# A nanobody against PqqD: reading the interface

The starting design is a 121-residue nanobody set against a largely β-stranded face of coenzyme PQQ synthesis protein D (PqqD) from Acidobacteriaceae.

Target sequence: MLTGNTTVQRVSHTIDAEFQDSLIMLDPVRGKYLALNAVGRRIWQLLEEPTTVDRLSATLLMEFDVPPTTCLDETRQLLERLSALELLQIDSHG

Starting design: QVQLVESGGGSVQAGGSLRLSCAASGVISSIPVNGWFRQAPGKQREFVAAIFVGTGSTYYADSVKGRFTITRDNAKNTMYLQMDSLKPEDTAVYYCNAAALVGPYDLAEYWGQGTQVTVSS

This is the structural model for those sequences.
Amino acid sequence: MLTGNTTVQRVSHTIDAEFQDSLIMLDPVRGKYLALNAVGRRIWQLLEEPTTVDRLSATLLMEFDVPPTTCLDETRQLLERLSALELLQIDSHG
Amino acid sequence: QVQLVESGGGSVQAGGSLRLSCAASGVISSIPVNGWFRQAPGKQREFVAAIFVGTGSTYYADSVKGRFTITRDNAKNTMYLQMDSLKPEDTAVYYCNAAALVGPYDLAEYWGQGTQVTVSS
Repeated sequence: MLTGNTTVQRVSHTIDAEFQDSLIMLDPVRGKYLALNAVGRRIWQLLEEPTTVDRLSATLLMEFDVPPTTCLDETRQLLERLSALELLQIDSHG
Repeated sequence: QVQLVESGGGSVQAGGSLRLSCAASGVISSIPVNGWFRQAPGKQREFVAAIFVGTGSTYYADSVKGRFTITRDNAKNTMYLQMDSLKPEDTAVYYCNAAALVGPYDLAEYWGQGTQVTVSS
């Protein structure tokens, strides 16, 4: 569903707190919790401003020691999960 | 394996107060957040309040802000919901909840059996 050129940005209504090495998130509108590991936390930070899957993956490859195809696949999977939870704003077209 | 037991529910008149307790037991080492949810008959379960264990930070649904206070005694693994200025629309079964880390992205949610709160006009 999400292509590498799709522009994404996180919502701003979640309540976030760090616990150990994870970011714990509460969506108080839907009453749901989500945990993100260190890479997921970084993706969440990068989503504060509009960006794309390709740009996220490129940034993560520079910051983490992971294989490129694994990085792209896991980034896409997390973004699709966030989209399904209605935590992303997605702008494919005007 | 986490067990949660609520207590303190009951009936009060509008404007009254109740204090709910939620005692946690079992394997609880990875629980970053506790919460209270409620469900009125014929309605979806809704968020009421949460407290993050590490920071003590608290968050409330708009409908209860200023009237409800969540606290936690970390030594006893017990959380409380002080409910003041109760209204008939606060009538619901109140559930306490704990979210535990079970994987890199995964929280397991544990729920109590619920305690009834009834507010008569």

Numbering runs sequentially along each chain, without an antibody scheme. All structures and changes in binding described here come from computation, not experiment.

The target's Tyr33 is surrounded by the binder's Val33 in CDR1, Phe37 in the framework, and Asn97, Ala99, Leu107 and Glu109 in CDR3. To one side, the binder's Pro32, Phe47, Phe52, Tyr59 and Leu101 cover a mostly hydrophobic patch that includes the target's Ile15, Phe19, Ile24 and Leu26. To the other, CDR3 residues Pro104 and Tyr105 reach the target's Asn37.

Substitutions always refer to the binder. Each candidate is built on and compared with the working design, meaning the best so far, and only an improvement replaces it.

## CDR3 and CDR2 along the target's strands

Asn97Tyr/Leu107Val ranks far worse than the starting design. Originally Asn97 hydrogen-bonds to the target's Tyr33, while Leu107 lies against its Tyr33, Leu34 and Ala35. The candidate has no reliable pose. A bulky ring at 97 may crowd the site, or valine may be too short, but the pair cannot be separated.

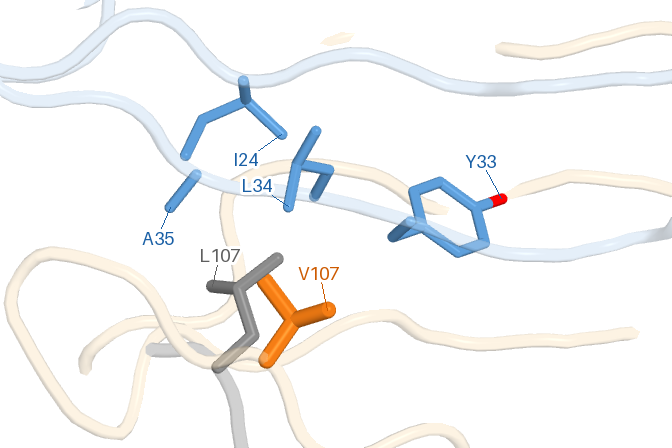
Leu107Val near the target's Ile24, Tyr33, Leu34 and Ala35, with the old side chain gray, the new one orange and target residues blue. Here and below, any dashes link polar atoms that lie close in one sampled model; only those that persist from model to model count as bonds in the text.

Gly54Arg, in CDR2, is predicted to diminish binding. Glycine makes no lasting contact, whereas arginine hydrogen-bonds to the backbone of the target's Glu18, and the binder's Pro104 gains a backbone bond to the target's Ser22. These added contacts leave the decline unexplained.

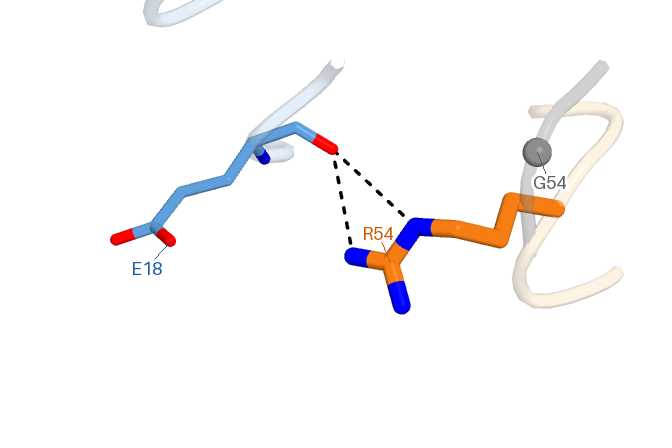
Gly54Arg beside the target's Glu18.

Tyr59Trp/Leu107Gln underperforms in silico. Tyr59 in CDR2 normally rests on the target's Ile15, and Leu107 on the strand bearing its Tyr33, but this candidate cannot be placed with confidence. Either the larger ring or a polar amide at a hydrophobic contact could be responsible.

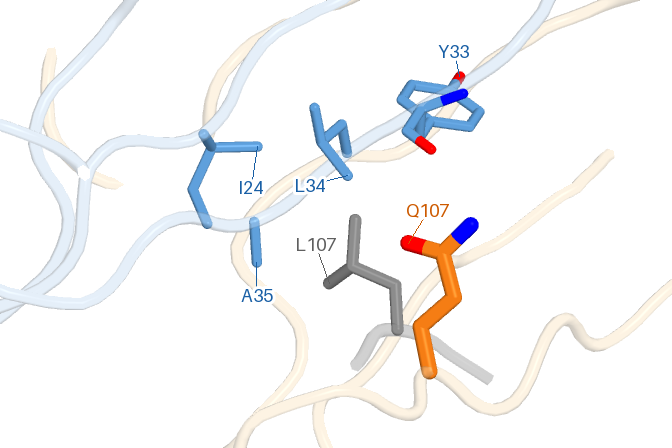
Leu107Gln, laid onto the earlier design's pose, near the target's Ile24, Tyr33, Leu34 and Ala35.

## The CDR3 tip and the target's Asn37

With Tyr105Asp, computed binding goes up. Tyrosine lies against the target's Asn37 and Arg81, with a backbone hydrogen bond to the latter. Aspartate instead settles against the target's Leu36 and Asn37, and the neighbouring Pro104 gains a backbone bond to the target's Ser22. A short acidic side chain plausibly suits this spot near a positive arginine, although no salt bridge is seen. This becomes the working design.

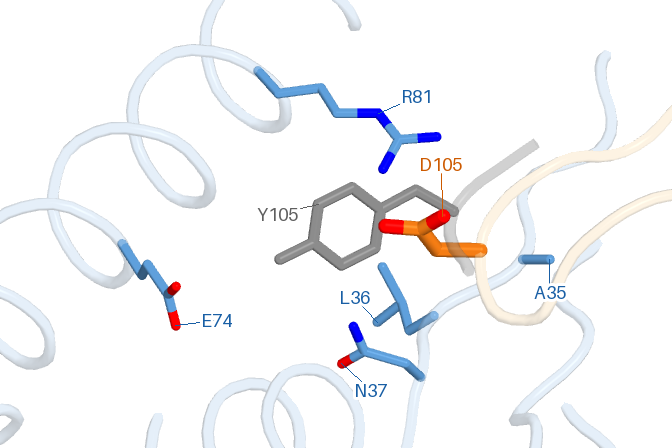
Tyr105Asp among the target's Ala35, Leu36, Asn37, Glu74 and Arg81.

Ala99Lys/Asp105Glu ranks worse. Lysine still touches the target's Tyr33, and glutamate keeps aspartate's contacts while adding a hydrogen bond to the target's Asn37. However, the binder's Asn97 loses hold of Tyr33, and Pro104 loses its backbone bond to Asn37. The longer side chains may push CDR3 out of position.

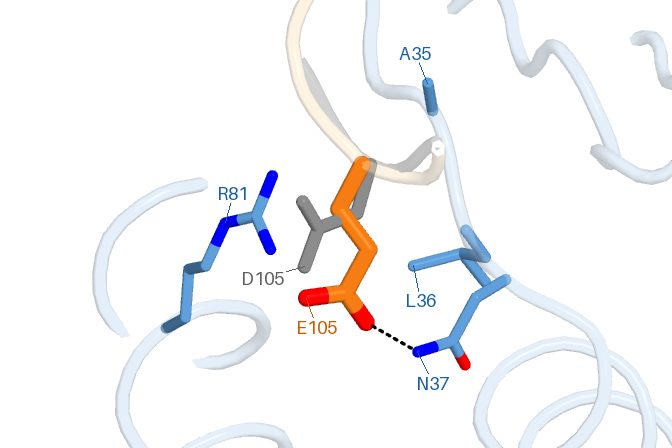
Asp105Glu near the target's Ala35, Leu36, Asn37 and Arg81.

## Contacts around the target's Tyr33 and Ile24

Computed binding goes down with Gly35Gln/Phe52Ile. In CDR1, glutamine goes beyond glycine's faint contact, pressing on the target's Tyr33 and bonding to its Gly31 backbone. In CDR2, isoleucine gives up the ring's packing on the target's Ile15 and Ala17. Elsewhere, the binder's Val33 and Asn97 lose interactions with Tyr33, so the new contacts seem to come at the expense of established ones.

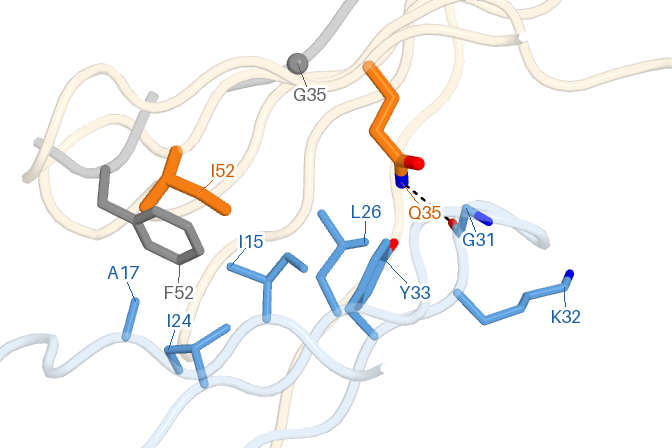
Phe52Ile and Gly35Gln with the target's Ile15, Ala17, Ile24, Leu26, Gly31 and Tyr33.

Pro104Leu ranks about the same as the working design. The backbone hydrogen bond to the target's Ser22 survives, while the one to its Asn37 disappears. Neither that second bond nor the proline ring appears essential.

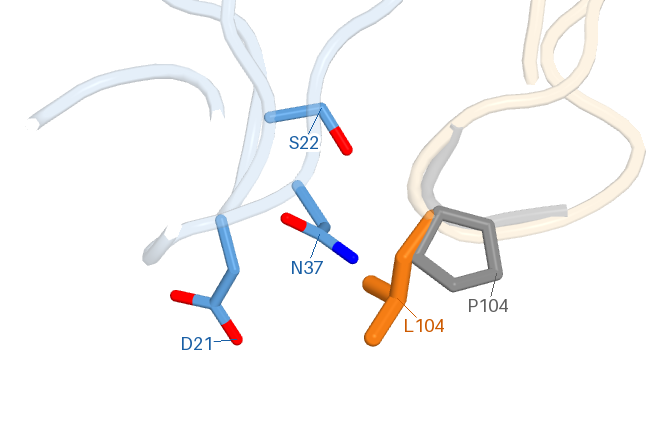
Pro104Leu beside the target's Asp21, Ser22 and Asn37.

Ile31Thr/Leu107Ile also leaves predicted binding essentially unchanged. CDR1 residue 31 gives up only a glancing contact with the target's Phe19. Isoleucine at 107 keeps all of leucine's partners and adds the target's Ile24, suggesting that a hydrophobic side chain of equal size can do the same job.

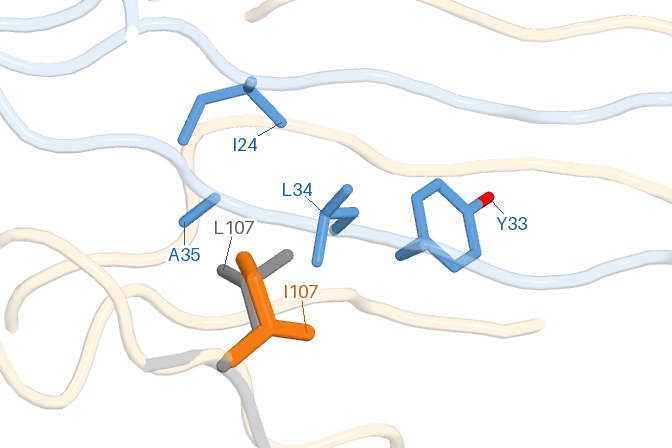
Leu107Ile against the target's Ile24, Tyr33, Leu34 and Ala35.

Phe52Tyr/Leu107Arg is predicted to diminish binding. Tyrosine retains the ring's packing, extends it to the target's Asp16, and hydrogen-bonds to its Ile15 backbone. Arginine bonds to the backbone of the target's Tyr33 but no longer covers Ala35. Placing polar groups on largely hydrophobic surfaces may cost more in displaced water than the new bonds repay.

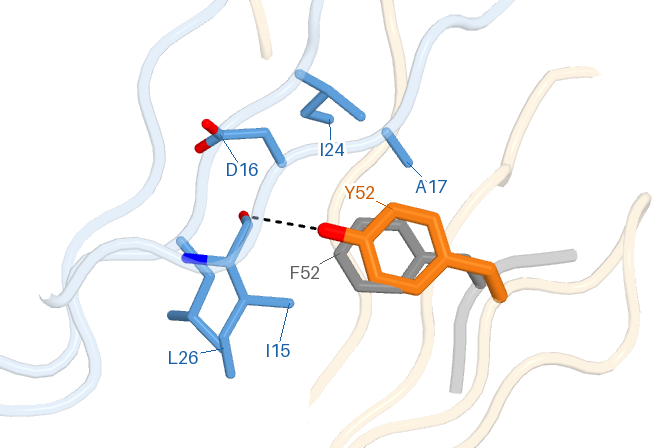
Phe52Tyr near the target's Ile15, Asp16, Ala17, Ile24 and Leu26.

## CDR1 and its neighbouring loops

Ser30Thr makes no appreciable difference in silico. Both side chains merely graze the target's Phe19, so the extra methyl group probably has little to pack against.

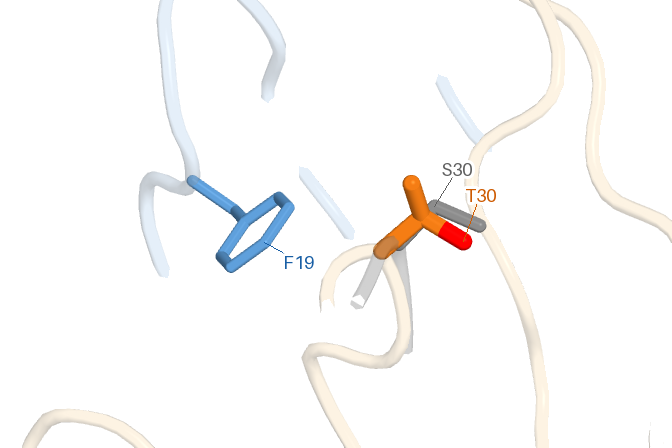
Ser30Thr beside the target's Phe19.

Val33Ile/Asp105Pro ranks worse. Isoleucine keeps valine's contact with the target's Tyr33 and also reaches its Leu26. Proline trades the target's Leu36 and Asn37 for Arg81, and the adjacent Pro104 loses its backbone bonds to Ser22 and Asn37. Consecutive prolines may distort the CDR3 tip, though this pair does not isolate that effect.

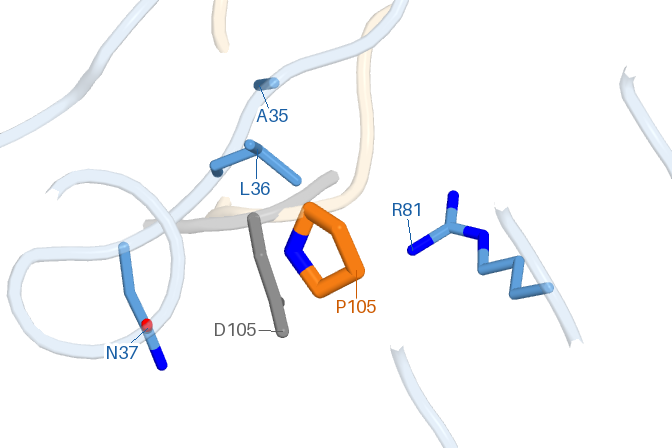
Asp105Pro near the target's Ala35, Leu36, Asn37 and Arg81.

Computed binding holds steady with Asn34Val/Tyr59Phe. Position 34 loses a marginal contact with the target's Tyr33, as Asn97 loses its packing there. Phenylalanine rests on the target's Ile15 just as tyrosine does, which suggests that the hydroxyl is dispensable.

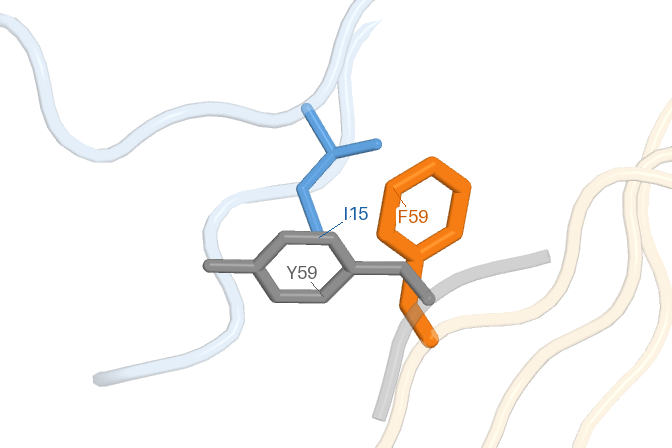
Tyr59Phe against the target's Ile15.

Val33Ile/Asn34Met outperforms the working design in silico. Isoleucine packs on the target's Tyr33 as valine does, methionine only brushes it as asparagine does, and the binder's Phe52 gains contact with the target's Asp16. These small shifts hardly explain the gain, though more hydrophobic side chains might seat CDR1 better. Both substitutions are carried forward with Asp105.

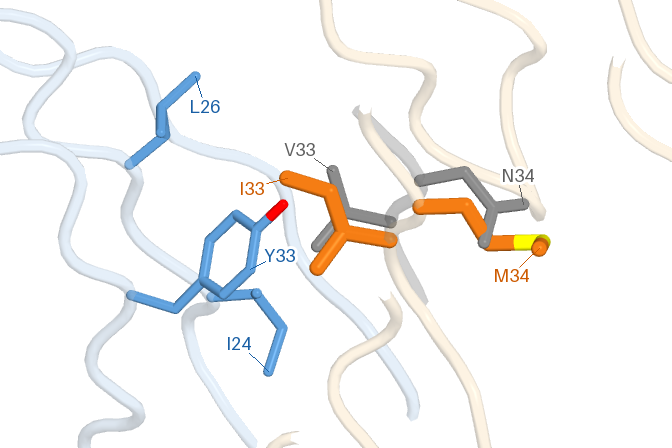
Val33Ile and Asn34Met near the target's Ile24, Leu26 and Tyr33.

## The rim and the target's Phe19

Val53Thr/Ala108Glu is predicted to boost binding. Neither original residue has a steady target contact; threonine in CDR2 now just reaches the target's Phe19, and glutamate in CDR3 stays clear. Elsewhere, the binder's Ile33 gains the target's Ile24, Tyr59 gains its Leu26, and Gly35 forms a backbone hydrogen bond to its Tyr33. The benefit therefore looks indirect. Both substitutions join the working design.

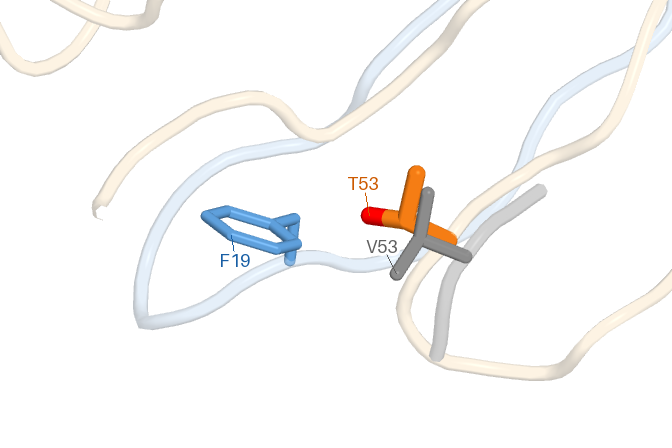
Val53Thr beside the target's Phe19.

Ser30Thr, on this new background, again ranks about level. Serine skims the target's Phe19 and Gln20, and threonine only Phe19. The binder's Gly35 loses its backbone bond to the target's Tyr33, apparently at little cost.

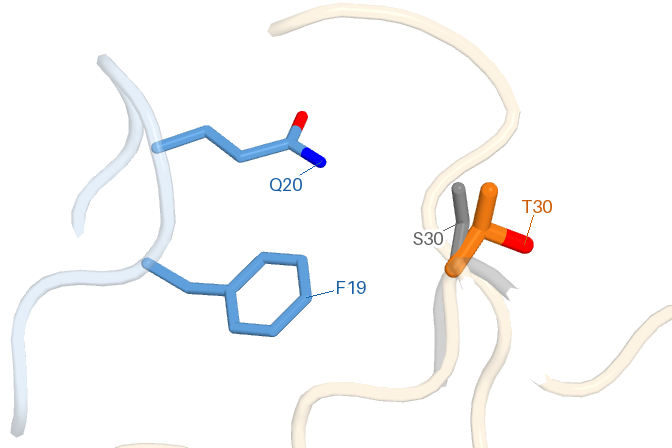
Ser30Thr near the target's Phe19 and Gln20.

Gly54Arg/Asp106Glu leaves computed binding about where it is. Arginine packs on the target's Phe19, which glycine scarcely meets, and either acid at CDR3 position 106 just grazes the target's Ala35. The Gly35 bond again disappears. The earlier penalty for Gly54Arg is absent, perhaps because of the changed background or the accompanying substitution.

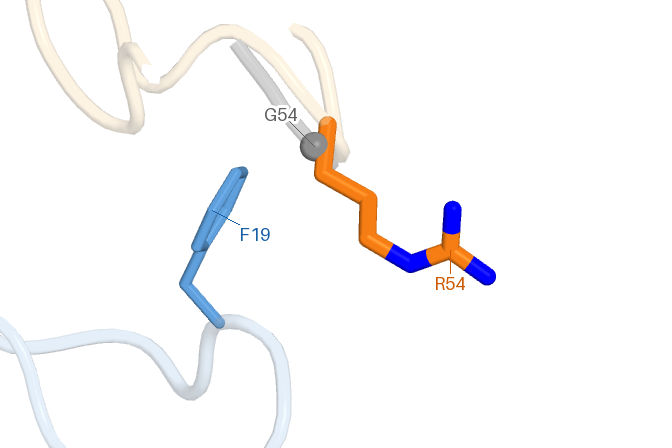
Gly54Arg against the target's Phe19.

Gly54Glu/Asn97Gln underperforms in silico. Glutamate gains packing on the target's Phe19, and glutamine preserves asparagine's hydrogen bond and packing with its Tyr33. Yet the contacts gained with Val53Thr/Ala108Glu at binder positions 33, 35 and 59 vanish, with Ile33 shifting to the target's Leu26. The longer amide may displace its neighbours, or the added negative charge may be unfavorable.

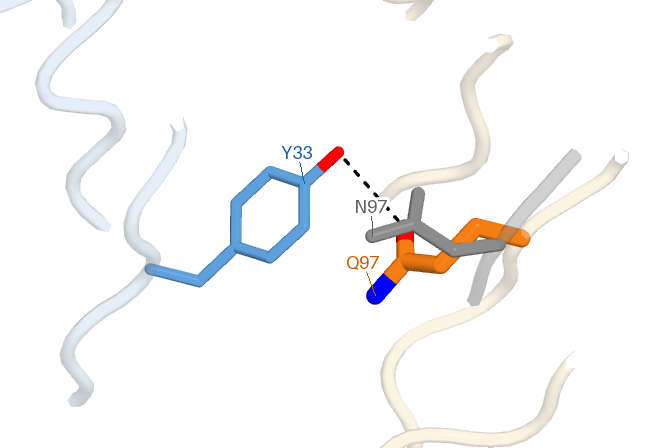
Asn97Gln beside the target's Tyr33.

Ser57Gly/Gly103Ala ranks much the same. These CDR2 and CDR3 positions make no steady target contact before or after, which probably explains their tolerance. Once more, the Gly35 bond is lost without a clear penalty.

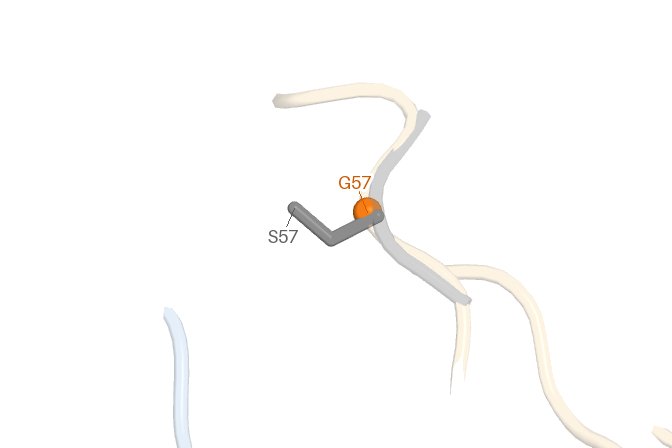
Ser57Gly, with no target residue close enough to be drawn.

With Pro32Asp, computed binding falls sharply. This CDR1 position still lies against the target's Phe19 and Ile24, but now brings a carboxylate to their hydrophobic side chains. The binder's Phe52 shifts from the target's Asp16 and Ile24 toward Phe19, and the Gly35 bond is lost. Burying a charge and giving up proline's rigidity are both plausible causes.

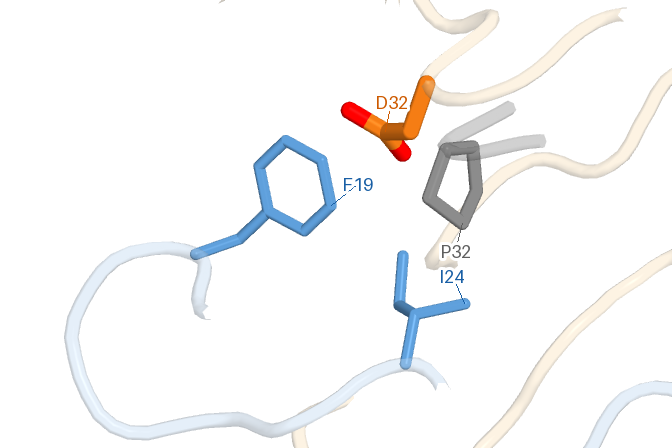
Pro32Asp against the target's Phe19 and Ile24.

## The whole interface

The best design carries Val33Ile/Asn34Met/Val53Thr/Tyr105Asp/Ala108Glu. It ranks far better than the start, and its interface is predicted with confidence.

Final design: QVQLVESGGGSVQAGGSLRLSCAASGVISSIPIMGWFRQAPGKQREFVAAIFTGTGSTYYADSVKGRFTITRDNAKNTMYLQMDSLKPEDTAVYYCNAAALVGPDDLEEYWGQGTQVTVSS

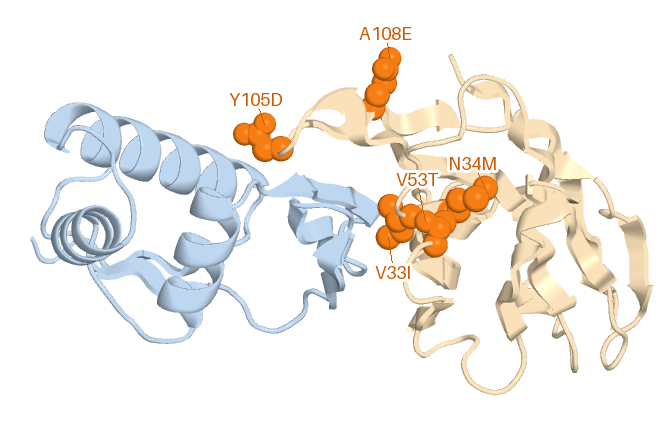
The final complex, with the target pale blue, the binder pale orange and side chains that differ from the start shown as orange spheres.

The predictions favor a binder that encloses the target's Tyr33 with Ile33, Phe37, Asn97, Ala99, Leu107 and Glu109. Position 107 appears to want leucine or isoleucine. Keeping 35, 97 and 99 small looks prudent, although they were only enlarged alongside other substitutions.

Over the target's Ile15, Phe19, Ile24 and Leu26, they favor nonpolar cover: proline at binder position 32, phenylalanine at 52, and tyrosine or phenylalanine at 59, supported by Phe47 and Leu101. At the CDR3 tip, short, acidic Asp105 is preferred, lying against the target's Leu36 and Asn37 and, in the final model, bonding through its backbone to Arg81. Met34, Thr53 and Glu108 belong to favorable pairs despite little or no direct contact.

The changes to avoid, by prediction, are aspartate at binder position 32 above all, probably polar or charged residues at 107, and extra hydrogen bonds gained by disturbing existing packing.